The surface this binder covered, on a terminase from Alphaproteobacteria, was built mostly from helices and their neighbouring loops, with greasy side chains at its centre and charged ones around the rim. The binder was a 77-residue helical miniprotein. Every structure and every effect on binding described here was computed, not measured.

The target sequence: MNILEACQHPKIFAPWFRKPETYRAWHAFLGAMFGLPMTDEQLELYQHHTGRKEAPTEAQREAWMVIGRRGGKSFHMALIAVYLACFFDYRRYLAPGERATVLVIATDRRQARVILRYVRAMLDNIDVLKAMVQRDTADSYDLDNSTTIEVGTASFRSTRGYTYAAVLCDELAFWRTDDAAEPDYAILDAIRPGMASIPTSMLLCASSPHARRGALWDSFKRYWGKDDAPLVWKATTRK

The starting binder: MEETFKFQLEVAKSNGDDDLYEEIKEVWGMVIAMEGSKKMKRKKTQSLLDQLDIAKFMNNPKHISKLLRMLKKELEQ

Here is the predicted structure of the unmutated complex.
Amino acid sequence: MNILEACQHPKIFAPWFRKPETYRAWHAFLGAMFGLPMTDEQLELYQHHTGRKEAPTEAQREAWMVIGRRGGKSFHMALIAVYLACFFDYRRYLAPGERATVLVIATDRRQARVILRYVRAMLDNIDVLKAMVQRDTADSYDLDNSTTIEVGTASFRSTRGYTYAAVLCDELAFWRTDDAAEPDYAILDAIRPGMASIPTSMLLCASSPHARRGALWDSFKRYWGKDDAPLVWKATTRK
Amino acid sequence: MEETFKFQLEVAKSNGDDDLYEEIKEVWGMVIAMEGSKKMKRKKTQSLLDQLDIAKFMNNPKHISKLLRMLKKELEQ
């Protein structure tokens, strides 16, 4: 079951989507990120938002979203995290006793709580997913498939010992630390080694624009409109 | 429903998971024997069958075994 089928399934994510105008662009993005067949409408949205002609036919390993304010980002980040943790089997890439981690990195504890509240709501209200939960903490869920969903903050510096199935970076253009001139790059450099063990691992970085510098800006400049590069998706306040 | 149990049975066989294979057969036999019964019409029974159908996309034998045990318990009440 692909992510768009899960979004349309009445016993999975369909009840979470009420107004098509609020999620239509997001579903086109998910179709591109996962290399899924697209409708003509979705292809139009893809071409508009990426400056690219041909949609991907394979799942992407890295995607960058320049997305405006109130774009439903926190909700969709949580949905992607839940999907990647619950619908994939990472066990063949894990040492005995090792867990795969789907990590969401928020700007601060308040944003982390917003994302975690969506994750909790999905796991509590979707019967098949609720049955998968073994343990929960203030900021994580251990599932019965050797996978953990964790929501952390941009002040998180050490990722040693973790194996990442996915890393979802929220508002990385606004990440700050007292210790680093380039906190976005410092954190990305810390997480990338943990992604190497799982060849299907995904990096999604989404942010509103902030400055003409940093990982979001550099990736936009480098990859925009290039079919064979990491996916770059731009959504302004006019969708 | 029959497609769900057939799928799970084929996966268990291909994985060499004899214990899960026999558990699937047992519970599928119970579901067939109780077709049309009051127990099969319960919302909880139908929810567990829906969960078992969705779980075929997750490749999680521990989760399948858990769902089968819950379904067996529901049908035995």

In the starting model, the binder's third helix laid Ile54 and Met58 against the target's Phe87 and Val128. A loop carried the binder's Asn59 and Asn60 to the target's Asp89 and Asp144, and the fourth helix set His63 against the target's Ala131, Met132 and Asp144. Each step edited the parent, meaning the best design up to that point.

In step 1, editing the binder by Q51Y/I54W was predicted to make it bind far less strongly. Its Gln51 had rested on the target's Asp127 and Val128, and its Ile54 among the target's His9, Ile12, Phe87 and Val128. The variant could not be placed reliably. Two large rings may have crowded this stretch of helix, though neither was tested alone.

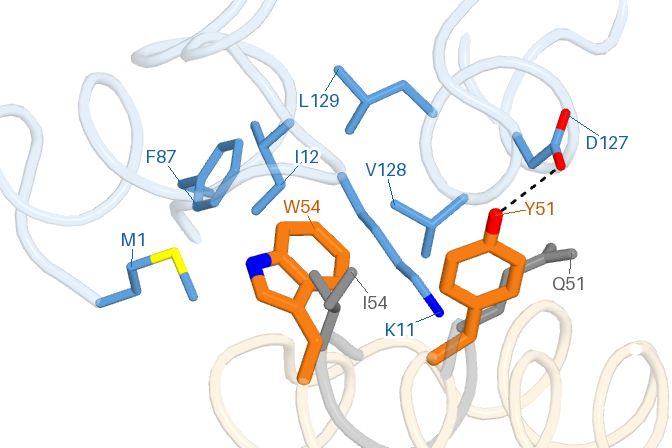
I54W and Q51Y near the target's Ile12, Phe87, Asp127 and Val128, with old side chains gray, new ones orange and target residues blue. These views use one predicted model apiece and draw its polar contacts as dashes; the text follows the consensus of the predictions, so the two can differ.

Step 2 tried S47Q/D50K/I54K/N60T, and the predicted grip loosened sharply. No trustworthy complex emerged. The edits put a charge in place of the binder's hydrophobic Ile54 and replaced Ser47 and Asn60, which had hydrogen-bonded to the target's Asp127 and Asp144. Any of these could have been costly.

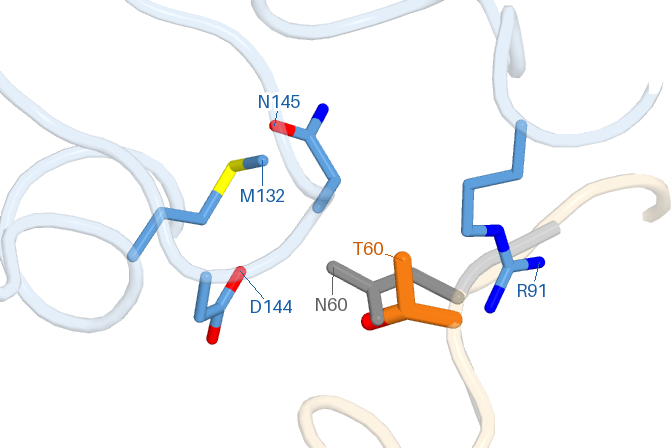
N60T, overlaid on the parent's pose, with the target's Arg91, Met132, Asp144 and Asn145.

Once Q51M/M70R was introduced in step 3, the design became a tighter binder in the prediction, and the new parent. The binder's Met51 lay on the target's Asp127 and Val128 as glutamine had, and its flexible, nonpolar chain plausibly suited the valine better. Arg70, in the fourth helix, just reached the target's Ala131. The binder's His63 also settled against the target's Val128, and its Lys66 gained a salt bridge to Asp144. Neither edit can claim the gain alone.

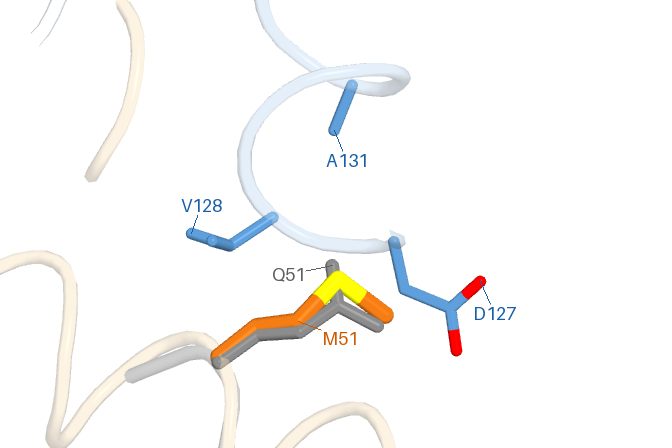
Q51M beside the target's Asp127, Val128 and Ala131.

In step 4, the F57Y variant's modelled binding paralleled the parent's, and the parent stayed. Either ring on the binder's third helix leaned on the target's Met1, and the added hydroxyl found no new partner.

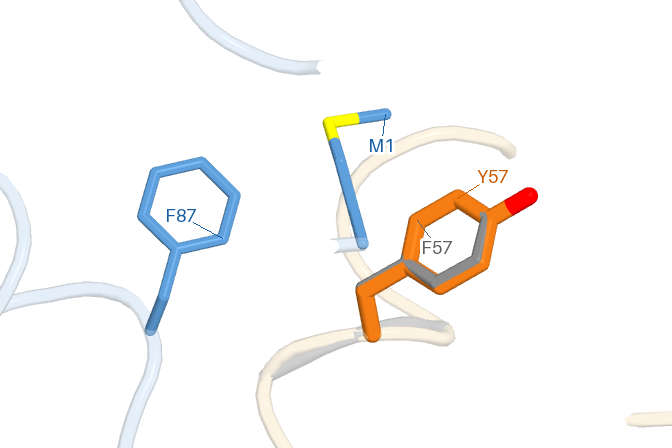
F57Y with the target's Met1 and Phe87.

With D50E/F57M/N60R/L67F, in step 5, the binder was expected to bind much less strongly. The binder lost the ring that met the target's Met1, and a long arginine replaced the compact asparagine bonded to the target's Asp144. Its positions 50 and 67 had been only marginally involved. With the variant's placement uncertain, the cause remained open.

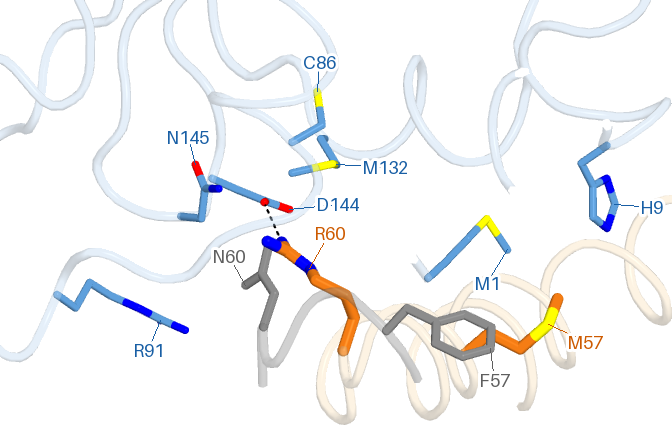
N60R and F57M with the target's Met1, Arg91, Asp144 and Asn145.

Step 6 brought D18S/M34V/S47K/S65R, and the computed grip tightened. The binder's Ser47 had hydrogen-bonded to the target's Asp127, whereas Lys47 lay along that residue and formed a salt bridge with it. This charge pairing is the likeliest explanation, since the other edited positions made no lasting contact, but they might have helped indirectly. All four edits were carried forward.

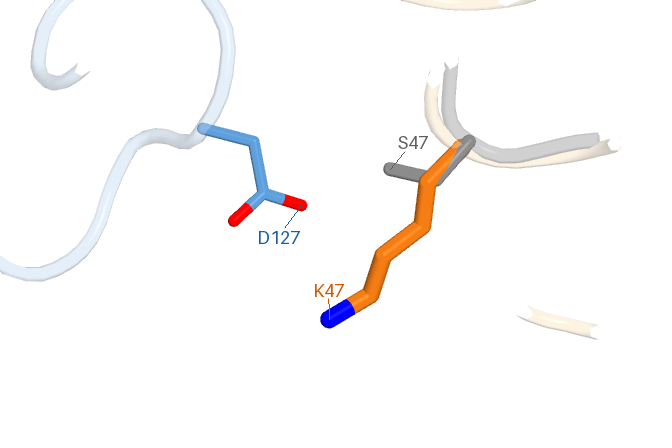
S47K next to the target's Asp127.

After I54Y/N59M/P61H/R70Q went in at step 7, the design was predicted to be a far weaker binder. It had no dependable position on the target. A tyrosine had replaced the binder's central Ile54, and Met59 could not reproduce the side-chain hydrogen bond from Asn59 to the target's Asp89. Both are suspects, as are the changes at the rim.

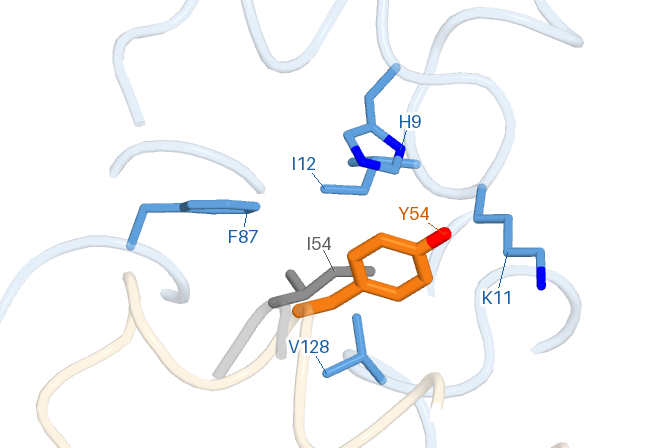
I54Y among the target's His9, Lys11, Ile12, Phe87 and Val128.

In step 8, the I54W/L67I variant underperformed the parent in predicted binding by a wide margin. Again the model could not settle on an arrangement. The binder's Leu67 had only grazed the target's Ala131, so the bulk of tryptophan at position 54 looks the more likely problem, though L67I could have disturbed the binder's own fold.

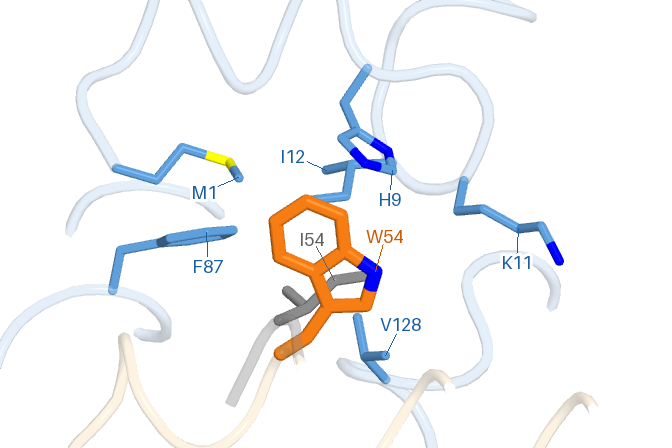
I54W with the target's His9, Ile12, Phe87 and Val128.

Edited by I54M/N59M/K62R/L67M in step 9, the binder was expected to bind far less strongly. Methionine kept the binder's position 54 hydrophobic but gave up isoleucine's branched shape, and position 59 again lost the amide that had met the target's Asp89. The modelled complex was too uncertain to separate these from the edits in the fourth helix.

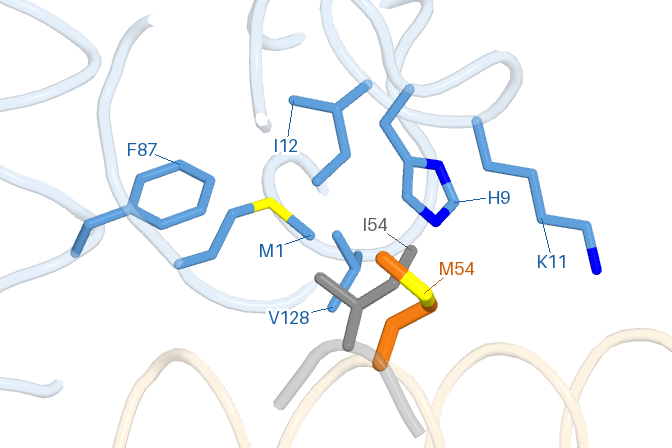
I54M with the target's His9, Ile12, Phe87 and Val128.

Step 10 returned to F57Y, now on the parent from step 6, and the predicted grip neither tightened nor loosened. The binder's Tyr57 again rested on the target's Met1, suggesting that the ring did the same job with or without a hydroxyl. Phe57 was retained.

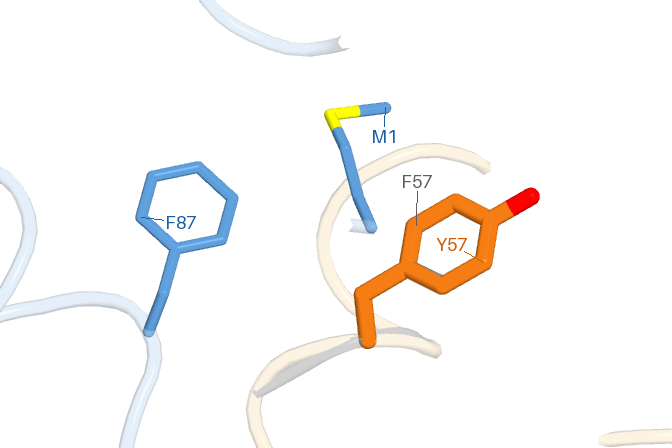
F57Y beside the target's Met1 and Phe87.

Once Q8L was introduced in step 11, the design became a tighter binder by the prediction, and took over as parent. The binder's position 8, in its first helix, had no persistent contact with the target as either residue. Its Ile54 did gain a contact with the target's Lys11, but the contacts do not really explain the result. Leucine may have steadied the binder's helical bundle.

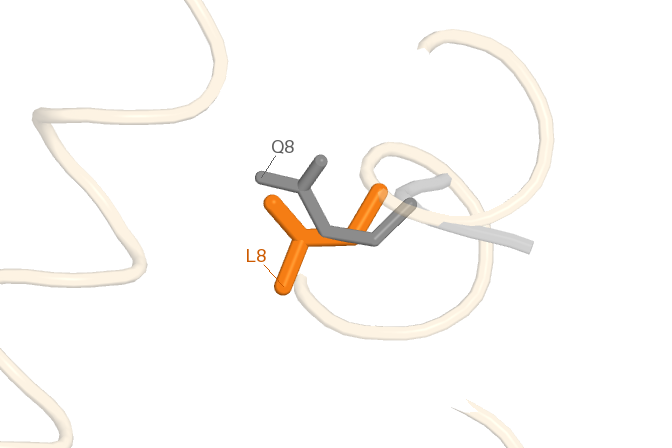
Q8L, with no target residue close enough to be drawn.

In step 12, computed binding of the N15T/I54E/N60D/L67F variant fell far short of the parent's. No reliable pose was found. The binder's Asn15 had been hydrogen-bonded to the target's Arg91 and was now replaced. Glu54 brought charge to a largely greasy patch, and Asp60 would have faced the target's like-charged Asp144, so there were several plausible causes.

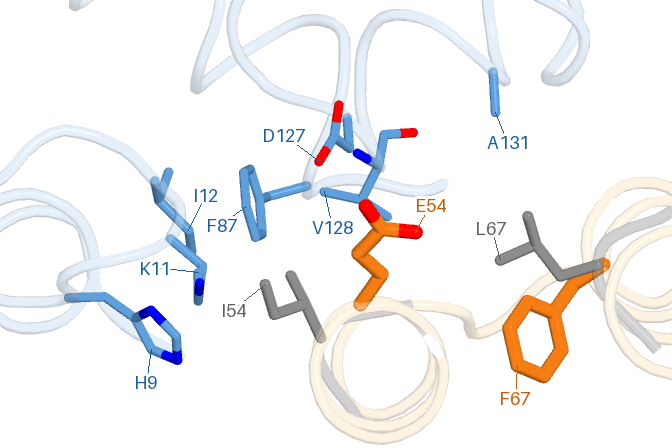
I54E and L67F, overlaid on the parent's pose, with the target's Ile12, Phe87, Val128 and Ala131.

With D50S, in step 13, the binder was predicted to bind about as strongly as before, and the edit was not kept. Aspartate and serine at this third-helix position both merely brushed the target's Lys11, so the charge apparently contributed little. The binder's Ile54 lost its own contact with that lysine at no evident cost, which argues against that contact explaining step 11.

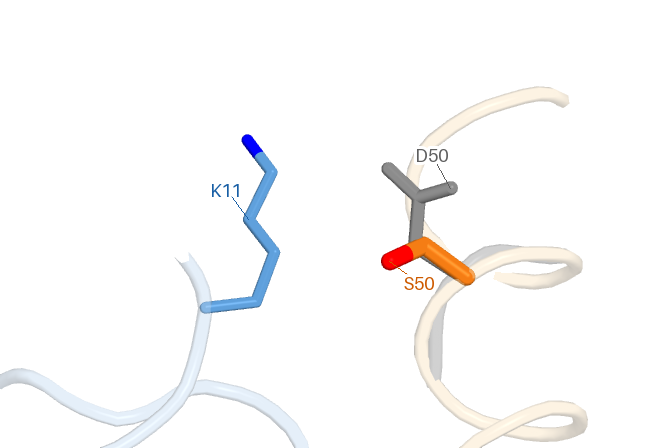
D50S near the target's Lys11.

Step 14 tested R70Y, and the modelled grip loosened greatly. The binder's Arg70 had only skimmed the target's Ala131, and Tyr70 made no consistent contact. So small a change in contacts does not account for so large a drop. The arginine's charge may have helped near the target's acidic residues, or the ring may have fitted the binder poorly.

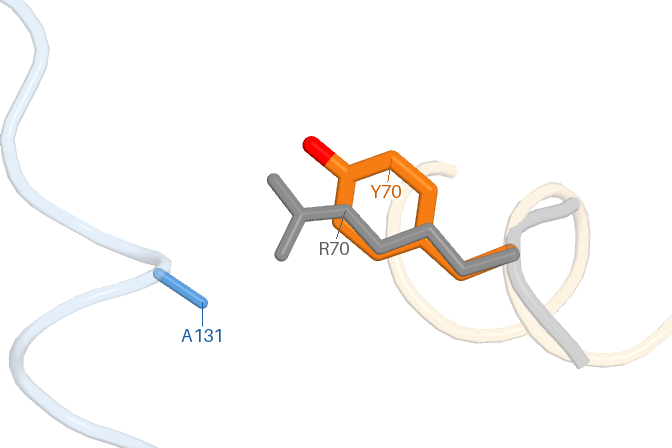
R70Y near the target's Ala131.

Once K66Y was made in step 15, the design was predicted to be neither a tighter nor a weaker binder, so the parent stood. The binder's Lys66 had hydrogen-bonded to the backbone of the target's Ala131 and formed a salt bridge with Asp144. Tyr66 gave up both and only grazed Ala131, while the binder's Lys62 moved against Asp144. The lost bonds were perhaps worth little, or their loss was offset by that neighbour.

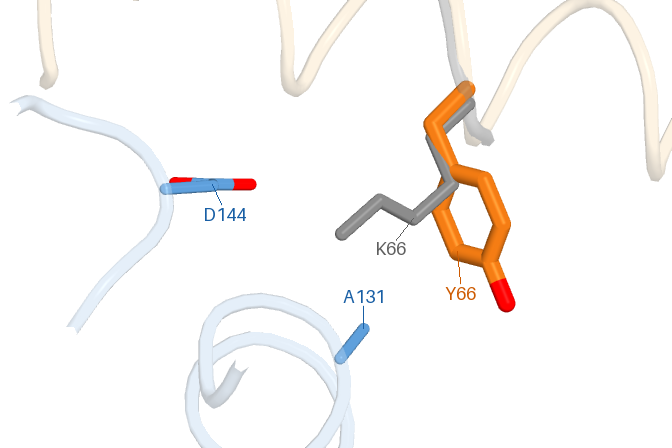
K66Y with the target's Ala131 and Asp144.

In step 16, the M58L/N59Y variant's predicted binding lagged far behind the parent's. The binder's Leu58 kept the target's Phe87 and Met132 but traded Val128 for Cys86 and Leu129. Its Tyr59 spread over the target's Phe87, Phe88 and Asp89, keeping the backbone bond to Arg91 but losing the hydrogen bond to Asp89. The binder's His63 also left Val128, and its Lys66 lost its bonds. The new contacts seem to have come at the price of a poorer overall fit.

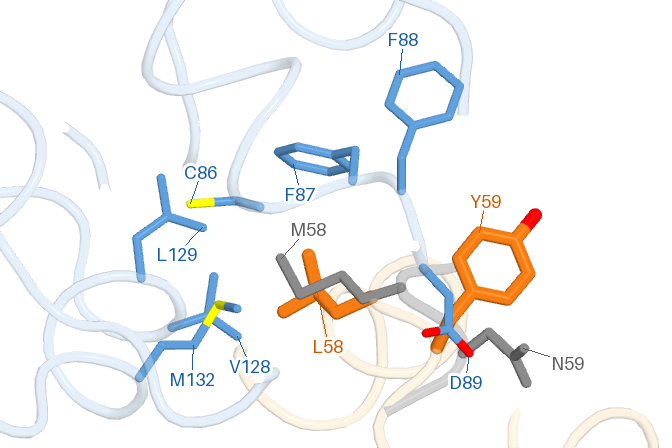
M58L and N59Y with the target's Cys86, Phe87, Phe88, Asp89, Val128, Leu129 and Met132.

Edited by N59H alone in step 17, the binder was expected to bind less strongly. Its His59 preserved the backbone hydrogen bond to the target's Arg91 but not the bond to Asp89, and a new contact between its Met58 and the target's Cys86 did not compensate. This suggests that asparagine's amide was well placed for Asp89, in keeping with the poor results of variants carrying methionine or tyrosine here.

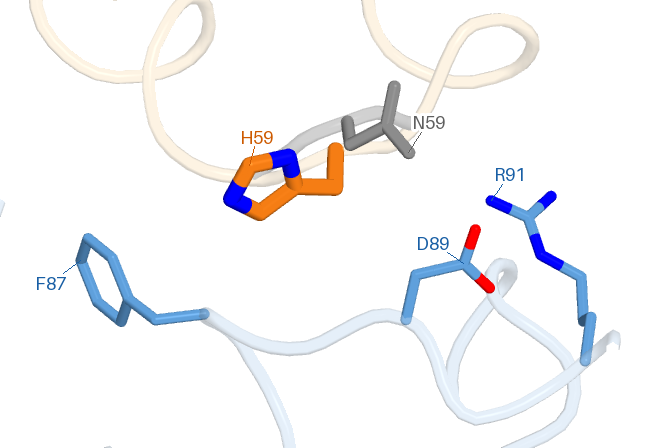
N59H with the target's Phe87, Asp89 and Arg91.

Step 18 combined N15L/D50S/M58I/K62R, and the predicted grip loosened a great deal. The binder's Leu15 lost the hydrogen bond to the target's Arg91, and its shorter Ile58 no longer reached the target's Val128. The binder's Ile54 also came away from Phe87, and its unedited Asn59 lost its bonds to Asp89 and Arg91. Positions 50 and 62 stayed peripheral, making N15L and M58I the stronger suspects.

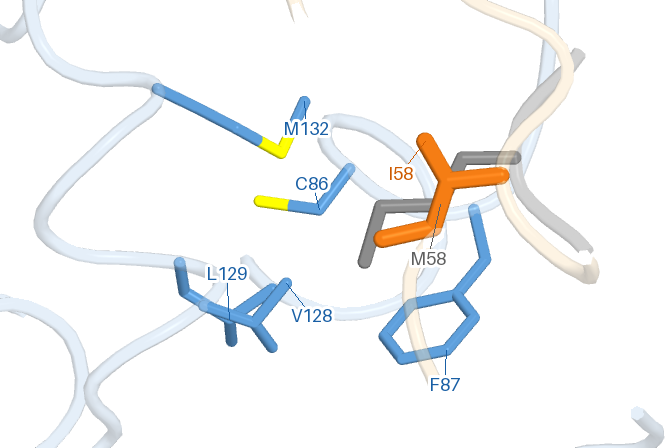
M58I with the target's Cys86, Phe87, Val128, Leu129 and Met132.

The best design overall was the one from step 11, carrying Q8L/D18S/M34V/S47K/Q51M/S65R/M70R. It was predicted to bind far better than the starting binder, and its interface was modelled with confidence.

Its sequence: MEETFKFLLEVAKSNGDSDLYEEIKEVWGMVIAVEGSKKMKRKKTQKLLDMLDIAKFMNNPKHIRKLLRRLKKELEQ

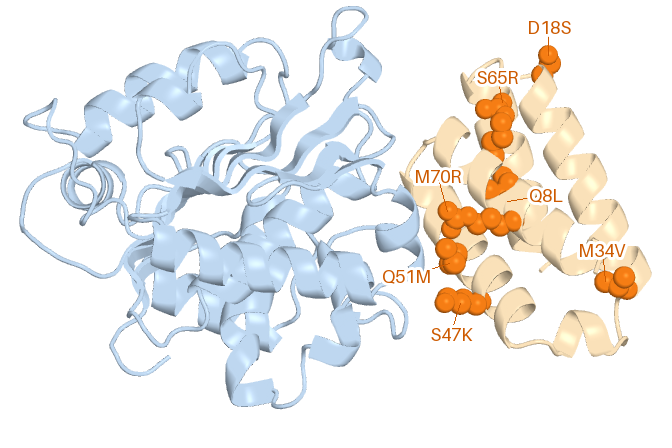
The final complex, with the target pale blue, the binder pale orange and side chains that differ from the start as orange spheres.

For this target, the predictions favored a hydrophobic centre on the binder's third helix, with Ile54 and Met58 over the target's Phe87 and Val128 and Met51 alongside. Every variant that replaced Ile54 or Met58 fared far worse, although each carried other edits too. Aromatic or charged residues at 54, and branched ones at 58, are best avoided on this evidence.

Around that centre, the predictions favored polar side chains on the binder matched to the target's charges: Lys47 for Asp127, Asn15 for Arg91, Asn60 and His63 for Asp144, and Asn59 for Asp89. Of these, only Asn59 was backed by a single-edit test. The models also preferred the binder's Arg70 to tyrosine and its Leu8 to glutamine, for reasons the contacts did not reveal. The room for variation lay at the binder's edges, where Ser50, Tyr57 and Tyr66 each left predicted binding about the same.